Side-chain changes in a minibinder for a Clostridium hydrogenase maturation protease

The surface this binder covers on the Clostridium hydrogenase maturation protease is a largely hydrophobic stretch of helices, strands and loops, with a few acidic side chains set into it. The 63-residue minibinder meets it mainly through its third helix.

Target sequence: MDIKVVGIGNRIMKDDSIGIKVLEELQEDLNNLKTQVIIGETDIEYTLNCINPGDYVIIVDSSFLGINPGEVCTFDLGKLKEFNHKGYSMHQMSLVKILSCFPTDNIKGSLITVEAGEIDFGLELSEELSKDFQQIKMKVLDEIKLKVEEVS

Starting binder: MSPLEKMKKIIDKVGEKGNKEIAEKGFKIKKAFEDEPEDEQKIGFFLINKFIQFAFILRALQQ

Predicted complex (target, then binder):
Amino acid sequence: MDIKVVGIGNRIMKDDSIGIKVLEELQEDLNNLKTQVIIGETDIEYTLNCINPGDYVIIVDSSFLGINPGEVCTFDLGKLKEFNHKGYSMHQMSLVKILSCFPTDNIKGSLITVEAGEIDFGLELSEELSKDFQQIKMKVLDEIKLKVEEVS
Amino acid sequence: MSPLEKMKKIIDKVGEKGNKEIAEKGFKIKKAFEDEPEDEQKIGFFLINKFIQFAFILRALQQ
């Protein structure tokens, strides 16, 4: 079983680049954990070509859940529909509708999110995420380490 | 390029590759933001990107 750590997001959308930028800095640490880092961004075809059947996939991405900017959360990809039953913001309702179109049962993977501070066009992180970047990076690494230990 | 034009461009690209169901749902998301201010349309573009990325990745992981 190979473990793939995938950074997705959009570099032109400020904080939507957080997963990409964190993984770019963590590449050496993740190689030492014997995981393969895939910087997928918005390139779906490239990303899918790097993932094989039976792989455990850890996606690192941004979120817009209405929690504190920079907050790191970890979810089981096979249980994303369970979010439907928590108190949600207006944006969470839109995400719930989107995810309901695709079954997630039996997926081997995790989603690690970093809450965006700003949803806006731009190449740089918001000031909120920039000031906390090292803390966010270390928290994401800790979450990845926990998952690697759990599934190894 | 406006947020609506960016949304249309990415959804059209999905449809051109034959992923009709994903493209149709993308256009439904876009339609919800067409009459909204530009700041909300930026959120719409963000959501469409997330939808498309997750739709393809989750479909691939279903194997």

All structures and binding outcomes here are computational estimates, and none has been measured. Each variant is built on the current lead, initially the starting binder, and the residues changed are always the binder's.

1. Leucine in place of both Lys50 and Phe51 leaves a far weaker predicted binder. Lys50 ordinarily forms salt bridges with target Asp16 and Asp61 and a hydrogen bond to Ser62, while Phe51 rests on target Ile98 and Phe102. The variant cannot be placed reliably on the target. Losing the charge is a plausible cause, but the two changes cannot be separated.

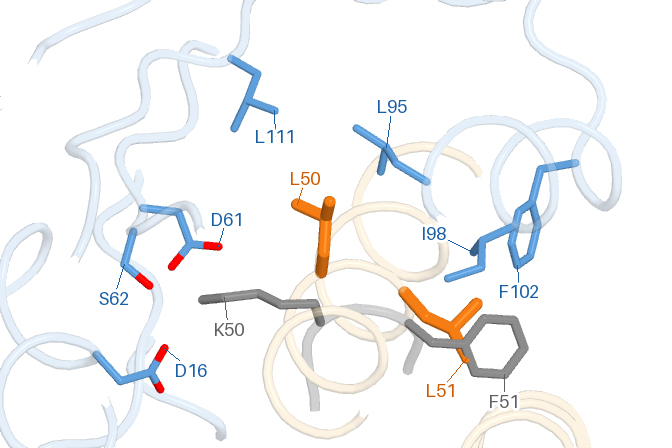
Leucine in place of Lys50 and Phe51, with old side chains gray, new ones orange, and target residues including Asp16, Asp61 and Phe102 blue. Only one of the repeated predictions is pictured each time, with dashes for its possible hydrogen bonds; the text follows the consensus of the predictions, so the two can differ.

2. With leucine in place of Lys17 and valine in place of Phe46, the predicted consequence is stronger binding. Lys17 only grazes target Glu45, and Leu17 has no consistent partner here. The smaller Val46 keeps target Asp16 and Phe64 and trades Ile119 for Met13. Either change could be responsible, and both are carried forward.

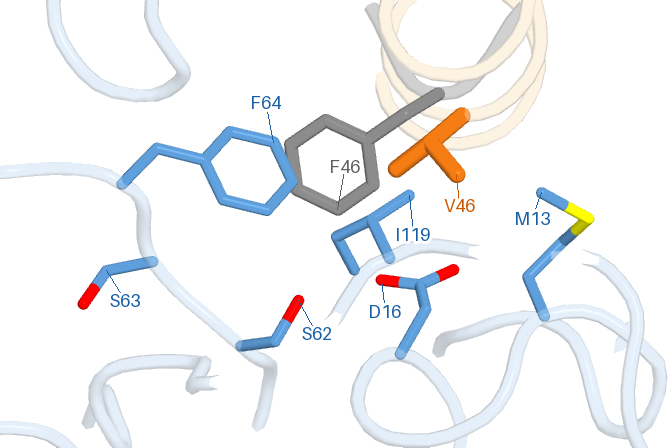
Valine in place of Phe46, beside target Met13, Asp16, Phe64 and Ile119.

3. Next is arginine in place of Asn49, whose modelled binding is stronger than the current lead's. Asparagine hardly reaches the target, whereas arginine lies against target Gly9 and Thr42 and forms salt bridges with Asp16 and Asp61. Binder Lys50 gives up its bridge to Asp16, but the acidic pair now has two positive partners, which probably explains the gain. Arg49 is kept.

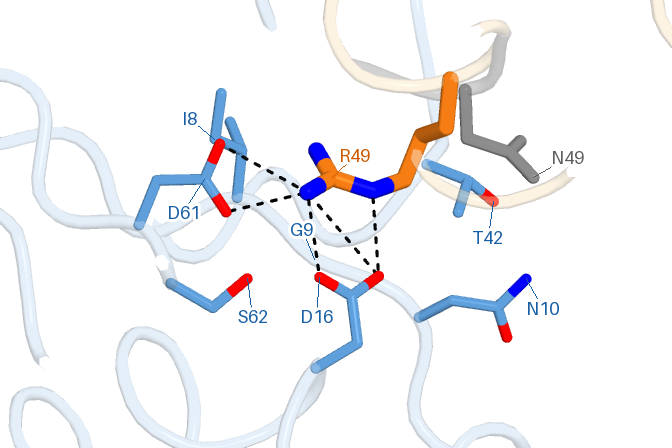
Arginine in place of Asn49, near target Gly9, Asp16, Thr42 and Asp61.

4. Glutamine in place of Leu47: predicted binding holds steady. Leucine's packing against target Phe64 and His91 gives way to a hydrogen bond with the His91 backbone. The polar gain may offset the lost packing, and the current lead keeps leucine.

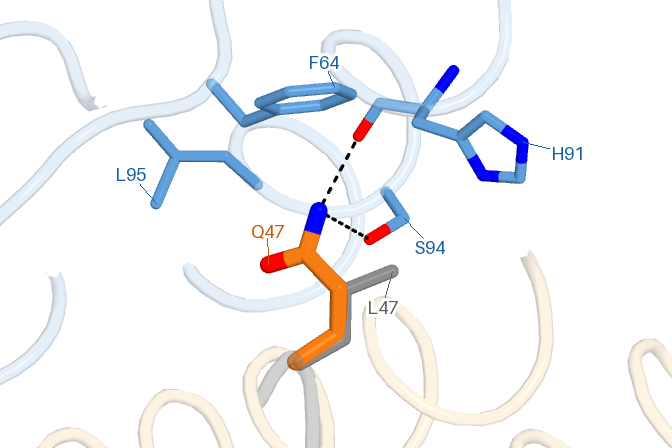
Glutamine in place of Leu47, beside target Phe64 and His91.

5. Lysine in place of Ala60 makes for a stronger predicted binder. Alanine just brushes target Leu48 and Pro53. Lysine lies along target Leu48 and Ile51 and hydrogen-bonds to both backbones, apparently putting its hydrocarbon stem and its amino tip to use. Lys60 joins the current lead.

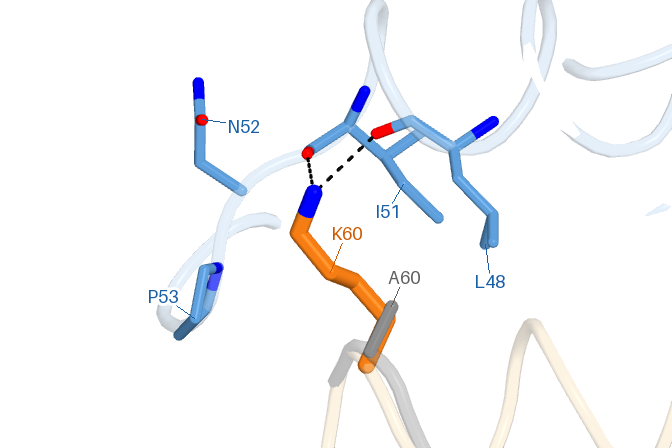
Lysine in place of Ala60, near target Leu48, Ile51 and Pro53.

6. With methionine in place of Lys42 and isoleucine in place of Arg59, the computed result is weakened binding. Methionine still touches target Met13, Asp120 and Phe121 but cannot keep the Asp120 salt bridge. Isoleucine loses arginine's contact with target Phe102. Either loss could matter, and neither change is kept.

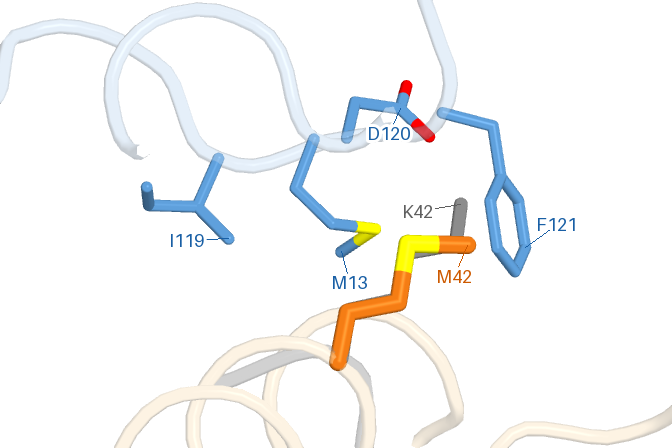
Methionine in place of Lys42, beside target Met13, Asp120 and Phe121.

7. For serine in place of Arg49, predicted binding is weaker than the current lead's. Serine makes no lasting contact and seems too short to reach target Asp16 and Asp61. Binder Lys50 regains its bridge to Asp16, but one lysine apparently cannot do the work of both residues.

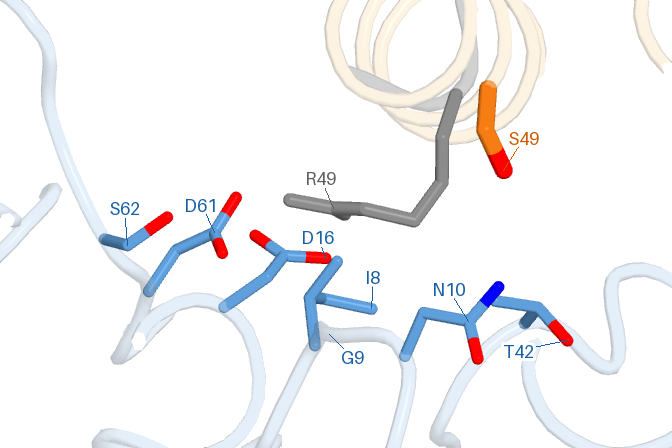
Serine in place of Arg49, near target Asp16, Thr42 and Asp61.

8. Lysine in place of Glu38: modelled binding deteriorates. Glutamate scarcely meets target Phe121 and lysine finds no stable partner, so local contacts don't explain the result. Farther away, binder Leu17 loses target Ile44, and binder Lys25 loses target Ile98 and Cys101.

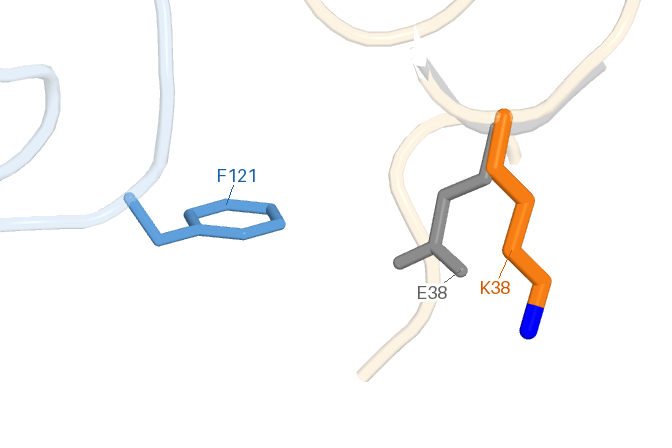
Lysine in place of Glu38, with target Phe121.

9. Isoleucine in place of Leu47 leaves a binder predicted to be about as good. Both isomers sit against target Phe64 and His91, suggesting that this spot accepts either branching pattern. Leucine stays.

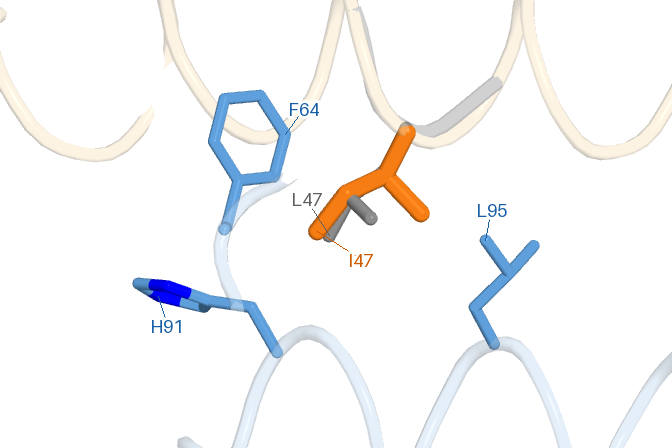
Isoleucine in place of Leu47, beside target Phe64, His91 and Leu95.

10. The expected consequence of tyrosine in place of Phe54 is preserved binding. The ring keeps target Ile8, Ile59, Leu99 and Leu111, adds Leu95, and gains a hydrogen bond to Asp61. The cost of burying a hydroxyl may cancel that bond's benefit, and phenylalanine remains.

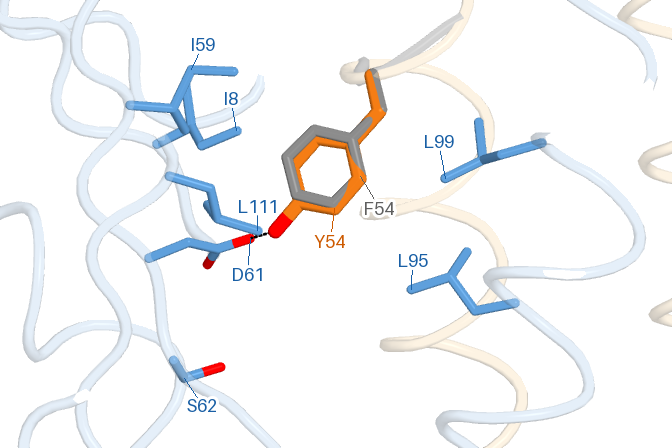
Tyrosine in place of Phe54, among target Ile8, Ile59, Asp61 and Leu111.

11. Here the change is isoleucine in place of Val46, and computed binding is far weaker than the current lead's. Valine touches target Met13, Asp16 and Phe64, while isoleucine retains only Phe64. That one extra carbon costs so much suggests a tight space, where added bulk shifts the helix.

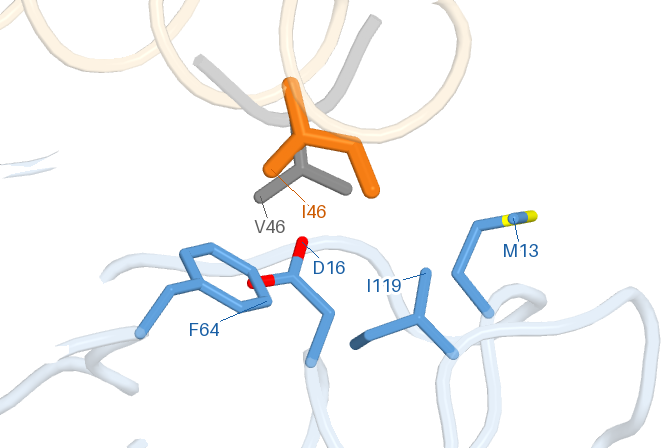
Isoleucine in place of Val46, near target Met13, Asp16 and Phe64.

12. Alanine in place of Leu61: predicted binding declines. Leucine nestles against target Val57 and Ile107, whereas alanine offers only a backbone hydrogen bond with target Gly54. That seems poor compensation for the hydrophobic packing at this end of the helix.

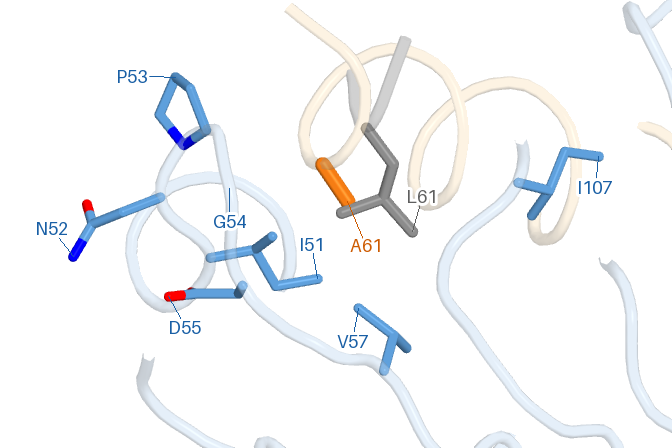
Alanine in place of Leu61, beside target Gly54, Val57 and Ile107.

13. Arginine in place of Lys50 leaves a far weaker binder in the prediction. Arginine bridges to both target Asp16 and Asp61, but loses lysine's hydrogen bonds to the Ser62 side chain and backbone, along with its contacts with Phe64 and Leu95. The site appears to need lysine's shape as well as its charge.

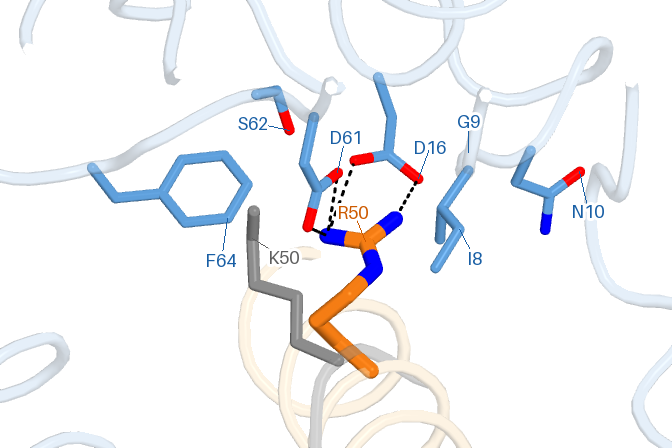
Arginine in place of Lys50, near target Asp16, Asp61 and Ser62.

14. With phenylalanine in place of Lys42 and alanine in place of Gln63, the modelled consequence is greatly weakened binding. Phenylalanine keeps target Met13 and Phe121 but loses Asp120 altogether. Binder position 63 only skims target Pro53 either way, so the lost salt bridge is the likelier cause, though it is not isolated.

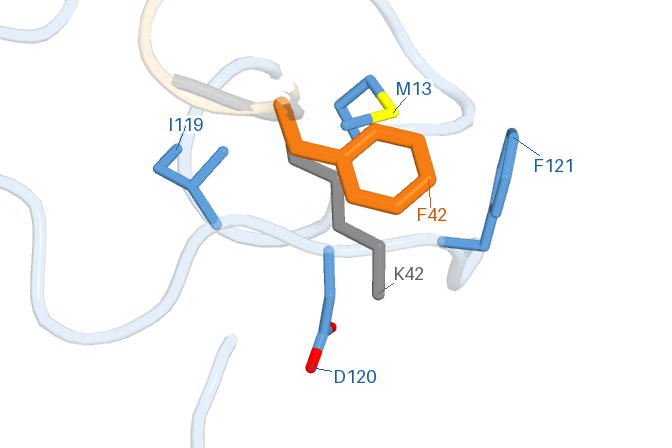
Phenylalanine in place of Lys42, beside target Met13, Asp120 and Phe121.

15. This variant has glutamate in place of Phe56, and its predicted binding is weaker than the current lead's. Both side chains contact target Ile44 and Leu48, but a carboxylate is presumably a poorer cover for that nonpolar patch than an aromatic ring.

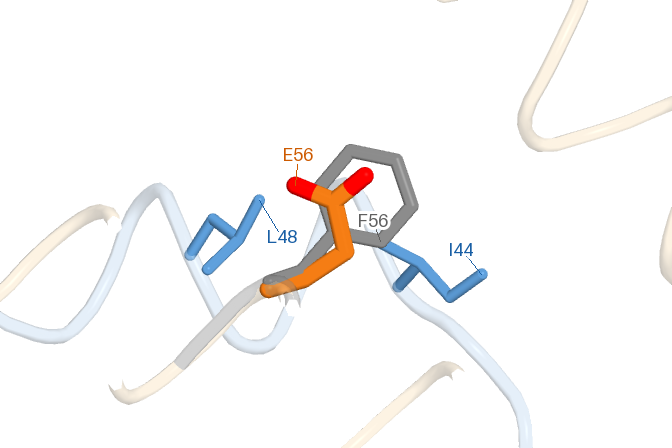
Glutamate in place of Phe56, with target Ile44 and Leu48.

16. Isoleucine in place of Lys25 and histidine in place of Arg49: computed binding deteriorates sharply. Lys25 spans target Ile98, Cys101 and Phe102, while isoleucine merely grazes Phe102. Histidine, shorter than arginine and mostly neutral, keeps target Thr42 but neither salt bridge. Both changes may contribute.

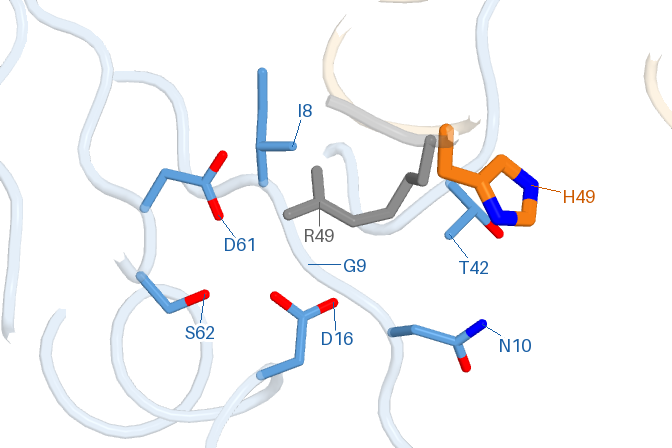
Histidine in place of Arg49, near target Asp16, Thr42 and Asp61.

17. Leucine in place of Lys6 gives a roughly equal binder by prediction. Either residue leans on target Phe121, so the contact probably needs only a stretch of hydrocarbon. The current lead keeps lysine.

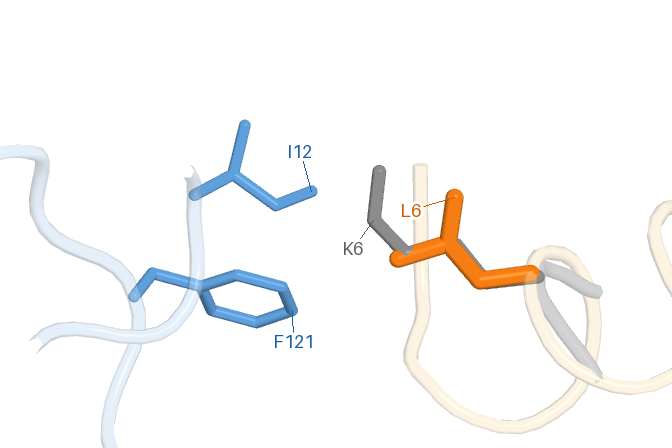
Leucine in place of Lys6, beside target Ile12 and Phe121.

18. With tyrosine in place of Phe45, the predicted result is essentially unchanged binding. The ring stays on target Met13 and adds a hydrogen bond to Asn10, which may be worth little more than the bonds to water it replaces. The change is not adopted.

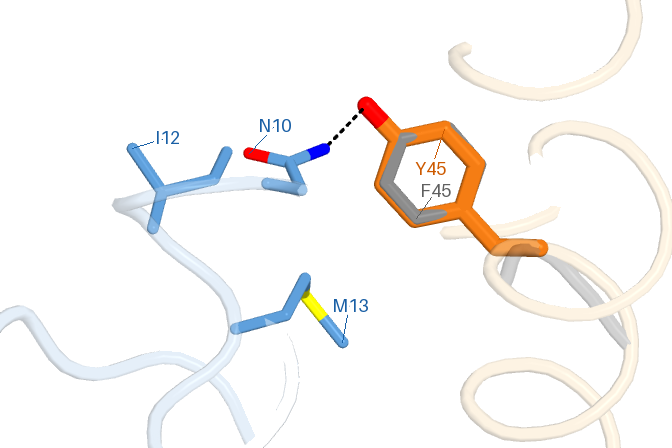
Tyrosine in place of Phe45, near target Asn10 and Met13.

19. For leucine in place of Lys25, modelled binding is far weaker than the current lead's. Leucine holds none of lysine's contacts with target Ile98, Cys101 and Phe102. As with isoleucine, a shorter, branched side chain seems unable to reach this patch, however hydrophobic it is.

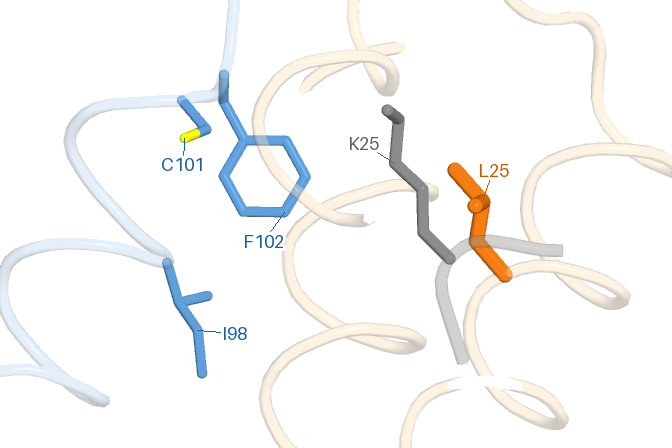
Leucine in place of Lys25, beside target Ile98, Cys101 and Phe102.

The best design overall is variant 5, with leucine in place of Lys17, valine in place of Phe46, arginine in place of Asn49 and lysine in place of Ala60. It is predicted to bind far better than the starting binder, with a confidently modelled interface in which binder Leu17 rests on target Ile44 and Glu45.

Final binder: MSPLEKMKKIIDKVGELGNKEIAEKGFKIKKAFEDEPEDEQKIGFVLIRKFIQFAFILRKLQQ

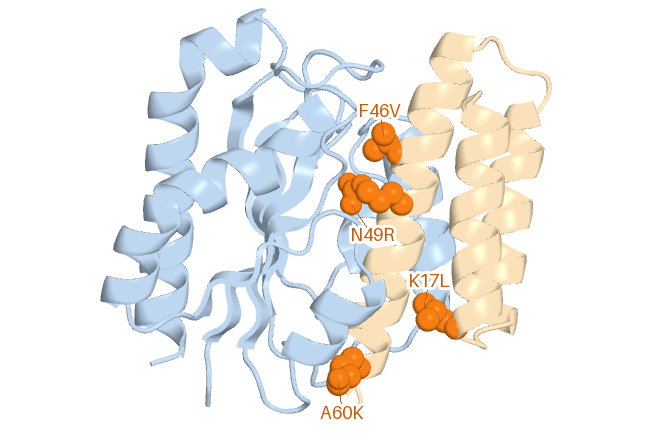
The final complex, with the target pale blue, the binder pale orange and the changed side chains as orange spheres.

The predictions favor a helix that brings two positive side chains to target Asp16 and Asp61: arginine at binder position 49, and lysine at 50, where it also hydrogen-bonds to target Ser62. Around them they favor a compact valine at 46, an aromatic ring at 54, and sizeable hydrophobic residues at 56 and 61. Long lysines suit positions 25 and 60, and probably 42, opposite target Asp120, although that position is only changed alongside others.

Binder positions 6, 45 and 47 tolerate the alternatives tried, and an extra hydrogen bond from 45, 47 or 54 brings no clear predicted gain. The predictions argue against shortening 49 or 61, enlarging 46, or using arginine at 50, glutamate at 56, lysine at 38 or a branched hydrophobic residue at 25.